The target was a bacterial HEPN domain-containing protein.

Target sequence: MANKQNAIEWLKKGYHDLSSARLLYAADHYTDTIANDLQQAIEKILKSFLAYENREIKRTHNLIEIYELVTSHIQIEEHHVRILAIATAYHAKDRYPGPVDLPPKEQVKEVLDFGEALFSKVCGILDVDEKEII

Starting nanobody, numbered sequentially along the chain: QVQLQESGGGLVQAGGSLRLSCAASGTTISKNEMGWYRQAPGKQREWVAGITTRGSTSYADFVKGRFTISRDNAKNTVFLQMNSLKPEDTAVYYCNRSDYFTTEGDEPWGKGTQVTVSS

Structure prediction before any mutation:
Amino acid sequence: MANKQNAIEWLKKGYHDLSSARLLYAADHYTDTIANDLQQAIEKILKSFLAYENREIKRTHNLIEIYELVTSHIQIEEHHVRILAIATAYHAKDRYPGPVDLPPKEQVKEVLDFGEALFSKVCGILDVDEKEII
Amino acid sequence: QVQLQESGGGLVQAGGSLRLSCAASGTTISKNEMGWYRQAPGKQREWVAGITTRGSTSYADFVKGRFTISRDNAKNTVFLQMNSLKPEDTAVYYCNRSDYFTTEGDEPWGKGTQVTVSS
Repeated sequence: MANKQNAIEWLKKGYHDLSSARLLYAADHYTDTIANDLQQAIEKILKSFLAYENREIKRTHNLIEIYELVTSHIQIEEHHVRILAIATAYHAKDRYPGPVDLPPKEQVKEVLDFGEALFSKVCGILDVDEKEII
Repeated sequence: QVQLQESGGGLVQAGGSLRLSCAASGTTISKNEMGWYRQAPGKQREWVAGITTRGSTSYADFVKGRFTISRDNAKNTVFLQMNSLKPEDTAVYYCNRSDYFTTEGDEPWGKGTQVTVSS
């Protein structure tokens, strides 16, 4: 049985991370912090499909793995799937600080634009009014 | 009805430049993510470059640094500036919507514009 309210809870949390990334990007903040927020946002937005199906939500941060579980709901154009691989790496970088590990700002912008589009698309697919989340 | 008309192709020597144009009618390009695609003989059509509604650009690895996508919303036109052309860039070039997600329904394709790069 579909559980739209459960999906909305995940979409809300995803939107908070997405909104954080948007604000920090506009403020020219450190890209590793923005990147971490983007990985979290995309993860939660994709997991909203699992929540909608009342399925067990795996504790993975691998966005390609999560995407493969939800391809019945949403299909990403083949040449854009690489954005999930990029964003997956954002989480690993945040856990182990390194001396020169800031993602390029252009790359972060590309992932941010994708995250914005993903949120709107998922809301449309699940028939969720974005205004009730925002 | 959406119609897309590509122009600006031609024959150019390796290292040369071309500027492709895509005039759209029946749709407003400012409300759509737009992209350029190419198809060489015997190969599948492949994505080359994209531009979002907010103006962010992205490029396939094989053209990064050499090509620049842009748009003029007032003229409902998308452009592709192609520099440092190589023989492997020889293909018919098409513009179309470049959505992040697959869409249901027919996407109109124009006739394309032939780019031929001689060695």

All structures and effects on binding described here were computed rather than measured, and are best read as plausible estimates.

## Design 1: Y100R

Relative to the starting nanobody, the first running best, Y100R was predicted to disfavor complex formation. The edit exchanged an aromatic ring in CDR3 for a flexible, positively charged side chain. Neither nanobody could be placed reliably on the target, so no particular contact explained the decline, and Tyr100 was retained.

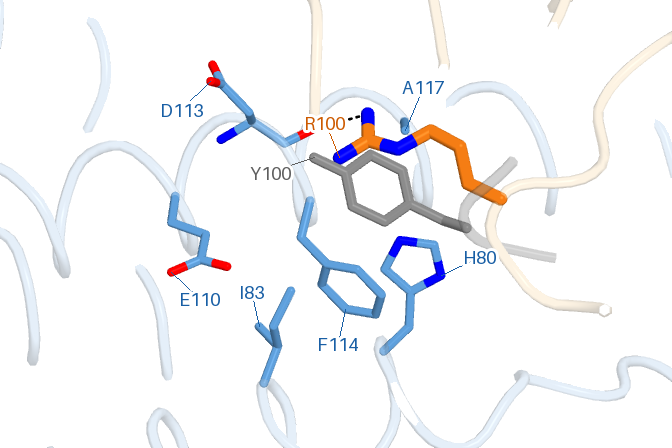
The Y100R edit, with the old side chain in gray, the new one in orange and target residues, including His80, Phe114 and Ala117, in blue. Dashes in these pictures mark polar contacts in a single prediction; only those that persist from model to model count as bonds in the text.

## Design 2: T52S, Y59R and F101Y

Together, T52S, Y59R and F101Y made for a worse predicted binder. In CDR2, position 52 lost a methyl group and position 59 traded a ring for a positive charge, while Phe101 in CDR3 gained a hydroxyl. The binding mode remained uncertain and the effects could not be separated. All three edits were discarded.

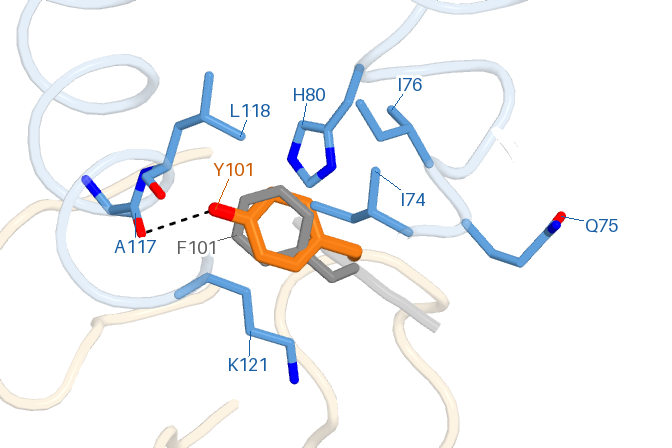
F101Y, shown with target residues including Ile74, Ile76, Leu118 and Lys121.

## Design 3: S56R, Y100H and F101L

With S56R, Y100H and F101L, the nanobody was expected to grip the target less well. CDR2 gained an arginine, and two neighboring CDR3 aromatics gave way to smaller side chains. Lost aromatic surface may have mattered, but no dependable structure supported that inference, and none of the edits was kept.

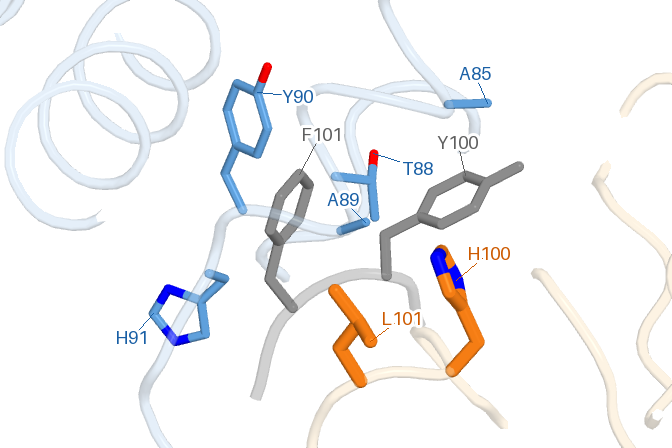
F101L and Y100H near target Thr88, Tyr90 and His91, with the old binder laid onto the new pose.

## Design 4: S58R, D99E and T102D

The combination of S58R, D99E and T102D seemed to leave modelled complex formation about the same. It added a positive charge to CDR2, lengthened one CDR3 acid and introduced another. No well-defined interface emerged, and the starting sequence remained the running best.

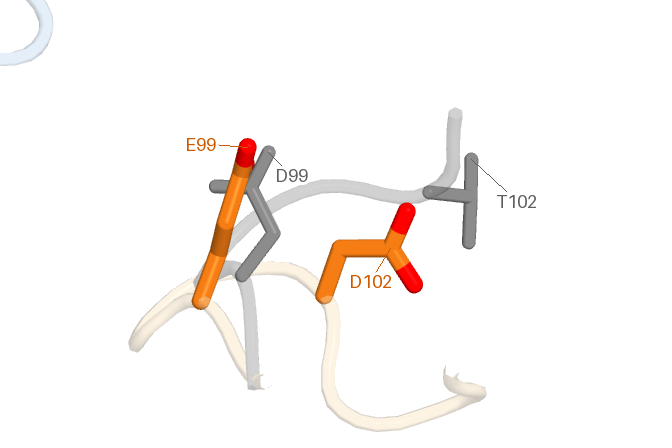
T102D and D99E, with the old binder superposed on the new pose and no target residue close enough to draw.

## Design 5: F101R

F101R alone yielded a poorer binder in the prediction and was dropped. It replaced a nonpolar CDR3 ring with a charged group that is costly to bury. This suggested a preference for a hydrophobic side chain at position 101, although its contacts could not be assigned.

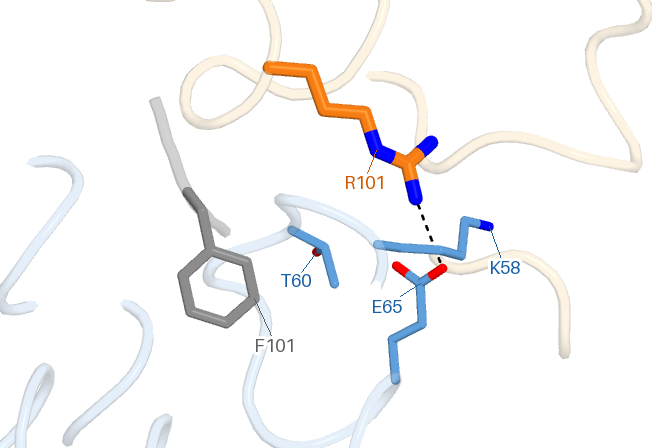
F101R near target Lys58, Thr60 and Glu65, with the old binder overlaid on the new pose.

## Design 6: S56R

With S56R alone, the computed grip on the target was about the same. This CDR2 edit neither settled the binding mode nor was carried forward. Its neutrality suggested that the decline in design 3 owed more to the CDR3 edits.

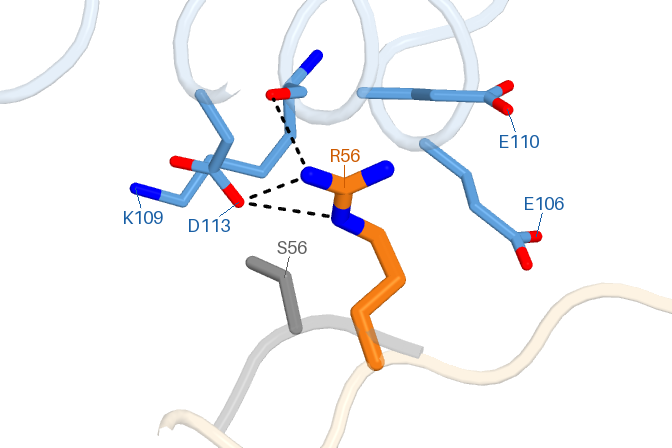
S56R, shown with target Glu106, Lys109, Glu110 and Asp113.

## Design 7: F101E

Compared with the running best, F101E was predicted to disfavor binding, and Phe101 stayed. The nanobody's placement was again uncertain. Since charges of both signs had now fared poorly here, loss of the hydrophobic ring was a likelier cause than any specific repulsion.

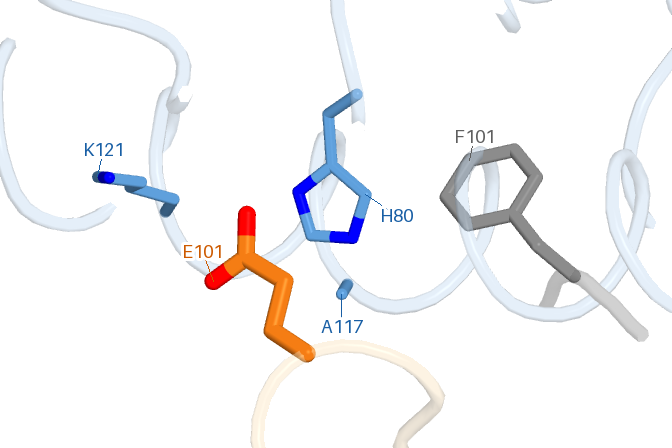
F101E near target His80, Ala117 and Lys121, with the old binder laid onto the new pose.

## Design 8: R54D, S58D and Y100D

R54D, S58D and Y100D made for a weaker modelled binder and were rejected. They made CDR2 and CDR3 more acidic and removed an aromatic ring. Without a trustworthy interface, the added charge could not be distinguished from the lost side chains as the cause.

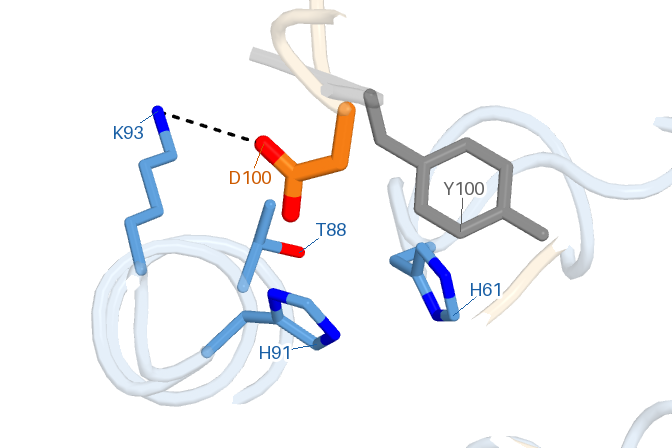
Y100D near target His61, Thr88, His91 and Lys93, with the old binder superposed on the new pose.

## Design 9: S56E

With S56E, the nanobody was expected to hold the target about as well as before, and the edit was not adopted. Position 56 had thus tolerated long side chains of either charge, though only in a nanobody with no settled orientation on the target.

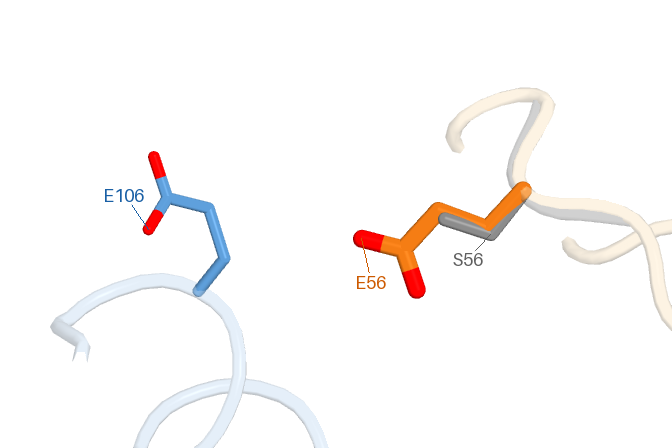
S56E near target Glu106, with the old binder overlaid on the new pose.

## Design 10: Y100W

Relative to the running best, Y100W was predicted to favor complex formation strongly. Whereas the tyrosine version could not be placed reliably, Trp100 in CDR3 rested against His80, Phe114 and Ala117, all in target helices. Tryptophan offers a broader, largely nonpolar ring system, well suited to histidine and phenylalanine rings and to the space beside a small alanine. A need for extensive aromatic surface would also fit the poorer result with arginine and, less directly, those with histidine and aspartate. This design became the running best.

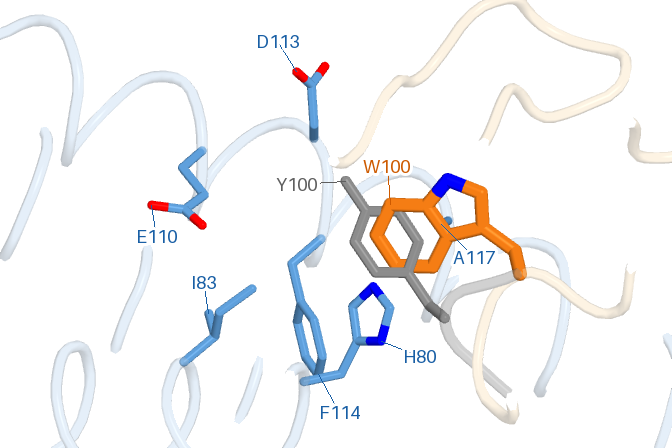
Y100W, shown with target residues including His80, Ile83, Phe114 and Ala117.

## Design 11: S56K

On the Trp100 background, S56K made for a far worse predicted binder. Ser56 had sat against target Asp113, whereas the lysine only grazed target Glu106. The nanobody shifted, and its framework residue Trp47 lost its packing against target His80 while gaining a hydrogen bond to His79. Although a positive charge might seem suited to this acidic patch, the long side chain probably could not fit where serine had. Ser56 was retained.

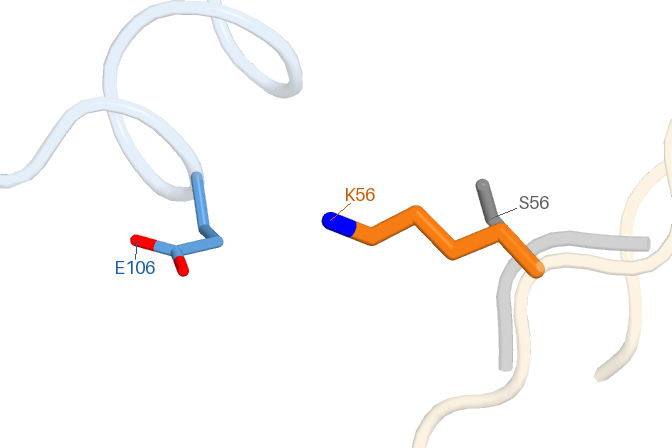
S56K near target Glu106, with the old binder laid onto the new pose.

## Design 12: F101Y

With F101Y, the modelled grip on the target was far weaker. Phe101 had nestled among target Ile76, Phe114, Ala117, Leu118 and Lys121, with a main-chain hydrogen bond to the backbone of Glu77. The tyrosine variant no longer had a well-defined binding mode. As the residues differ only by a hydroxyl, this mostly hydrophobic site probably lacked room or a partner for a polar group, consistent with the arginine and glutamate results. The edit was discarded.

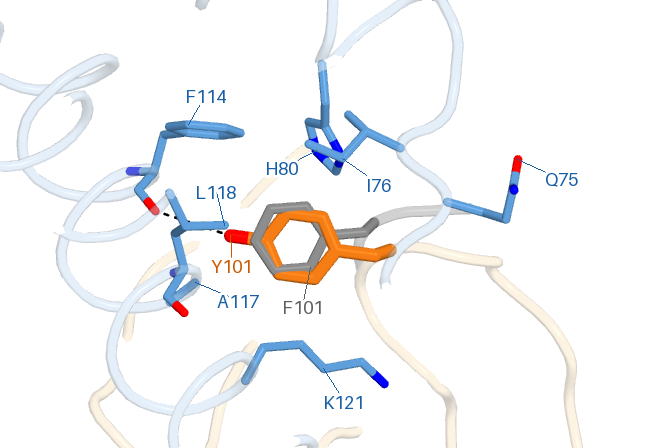
F101Y, shown with target residues including Ile76, Phe114, Ala117 and Leu118.

## Design 13: S56R

Against the Trp100 running best, S56R was computed to disfavor complex formation sharply and was rejected. Serine's close contact with target Asp113 gave way to glancing contacts with Glu106, Lys109, Glu110 and Asp113, and the binder's Trp47 again lost its packing on target His80. The same edit had been neutral in design 6, which suggested that size at position 56 mattered only once there was a defined interface to disturb.

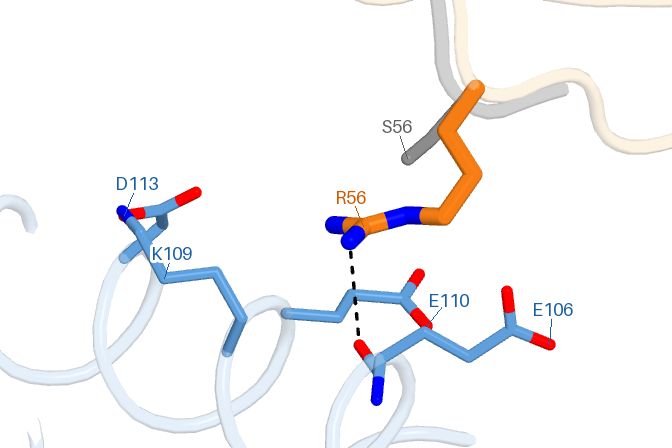
S56R near target Glu106, Lys109, Glu110 and Asp113, with the old binder superposed on the new pose.

## Design 14: G55K

G55K produced a better predicted binder and joined Y100W in the running best. Neither glycine nor lysine at this CDR2 position made a persistent contact with the target, although the backbone of the binder's Phe101 gained a hydrogen bond to target His80. An altered loop conformation or long-range attraction to the target's acidic residues was conceivable, but the local contacts did not explain the gain.

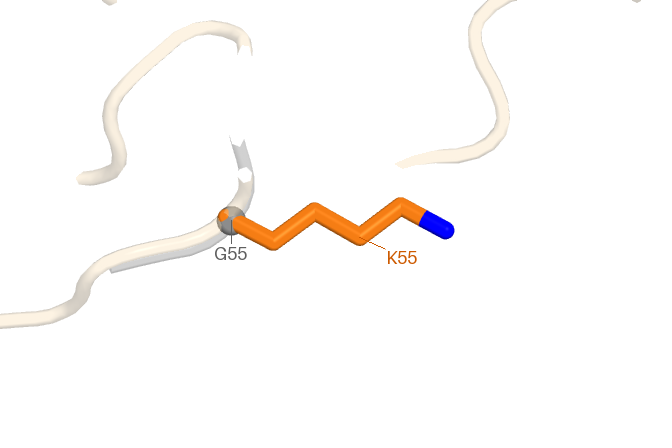
G55K, with no target residue close enough to draw.

## Design 15: I29S, S98D and T103P

With I29S, S98D and T103P, the nanobody was predicted to grip the target better, and all three edits were carried forward. In CDR3, Ser98 had made no lasting contact, whereas Asp98 hydrogen-bonded to target His79 and His80 and lay against the latter. A carboxylate is a natural acceptor for histidine NH groups. Pro103 brushed only target Glu77, where threonine had also brushed His80, and position 29 in CDR1 stayed out of steady contact.

The nanobody also shifted. Its Thr52 moved from target Ala117 to pack against and hydrogen-bond with Asp113, and its Arg54 gained a backbone hydrogen bond to target Lys109. Salt bridges from binder Glu33 to target Lys121 and from binder Arg54 to target Glu130 were lost. Asp98 made the most visible new contacts, but the improvement could not be assigned to one edit.

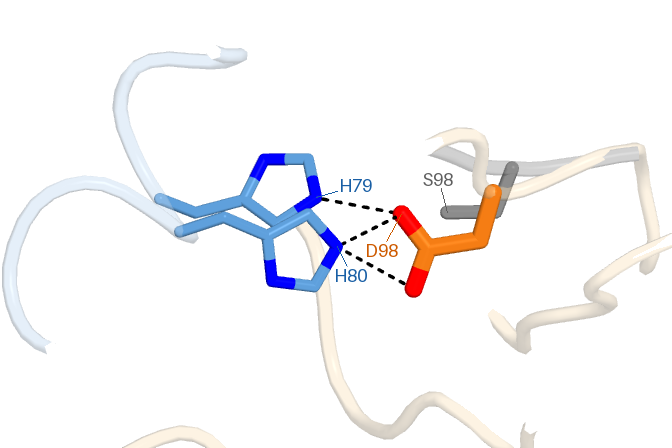
S98D beside target His79 and His80, with the old binder overlaid on the new pose.

## Design 16: D98P

Relative to the new running best, D98P was predicted to impair complex formation severely. It removed the carboxylate that had engaged target His79 and His80, and the nanobody could no longer be placed with confidence. Because serine here had supported a defined complex without those bonds, proline's rigid backbone probably also distorted CDR3. Asp98 was retained.

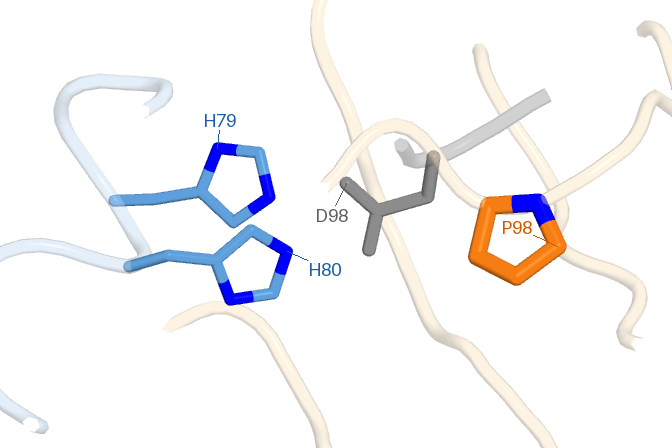
D98P, shown with target His79 and His80.

## Design 17: E107P

E107P made for an essentially unchanged binder in the prediction and was not kept. Neither glutamate nor proline at this late CDR3 position touched the target consistently, which may explain why proline was tolerated here but not at position 98.

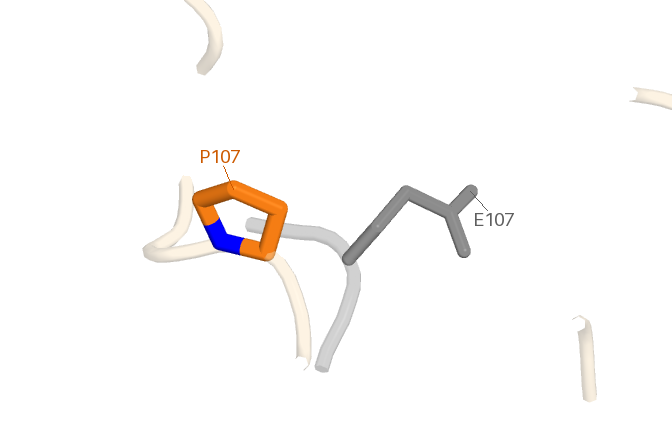
E107P, with no target residue near enough to be shown.

## The final design and the target's preferences

Design 15 was the best overall. It carried I29S, G55K, S98D, Y100W and T103P, had a confidently modelled interface, and was predicted to bind far better than the starting nanobody.

Final sequence: QVQLQESGGGLVQAGGSLRLSCAASGTTSSKNEMGWYRQAPGKQREWVAGITTRKSTSYADFVKGRFTISRDNAKNTVFLQMNSLKPEDTAVYYCNRDDWFTPEGDEPWGKGTQVTVSS

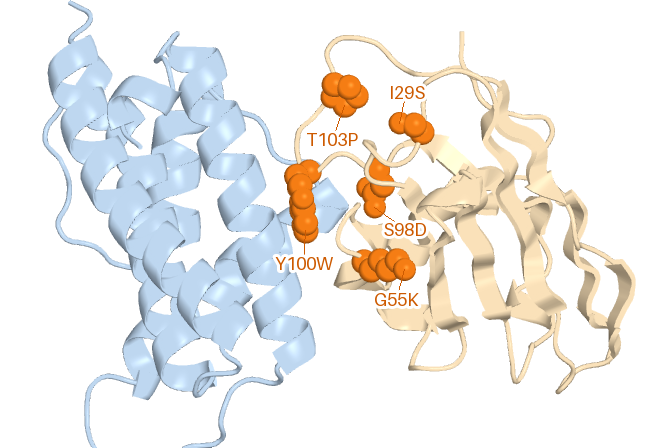
The final complex, with the target in pale blue, the binder in pale orange and side chains that differ from the start as orange spheres.

The predictions favored an aromatic CDR3 core set against two target helices and an adjoining loop. Position 100 was best served by a large ring system, with Trp100 covering target His80, Ile83, Asp113, Phe114 and Ala117. Position 101 called for a nonpolar ring, with Phe101 lying among target Ile74, Ile76, Phe114, Ala117, Leu118 and Lys121. In the final model, the backbones of binder Trp100 and Thr102 also hydrogen-bonded to those of target Glu77 and Gln75, respectively.

Around this core, the favored design relied largely on short polar side chains. Asp98 engaged target His79 and His80, against which the framework's Trp47 also packed. In CDR2, Thr52 and Ser56 hydrogen-bonded to target Asp113, while the longer Arg54 formed a salt bridge with it. The predictions argued against a hydroxyl or charge at position 101, arginine at 100, proline at 98 and, once the interface had formed, long basic side chains at 56, however acidic the neighboring target surface appeared.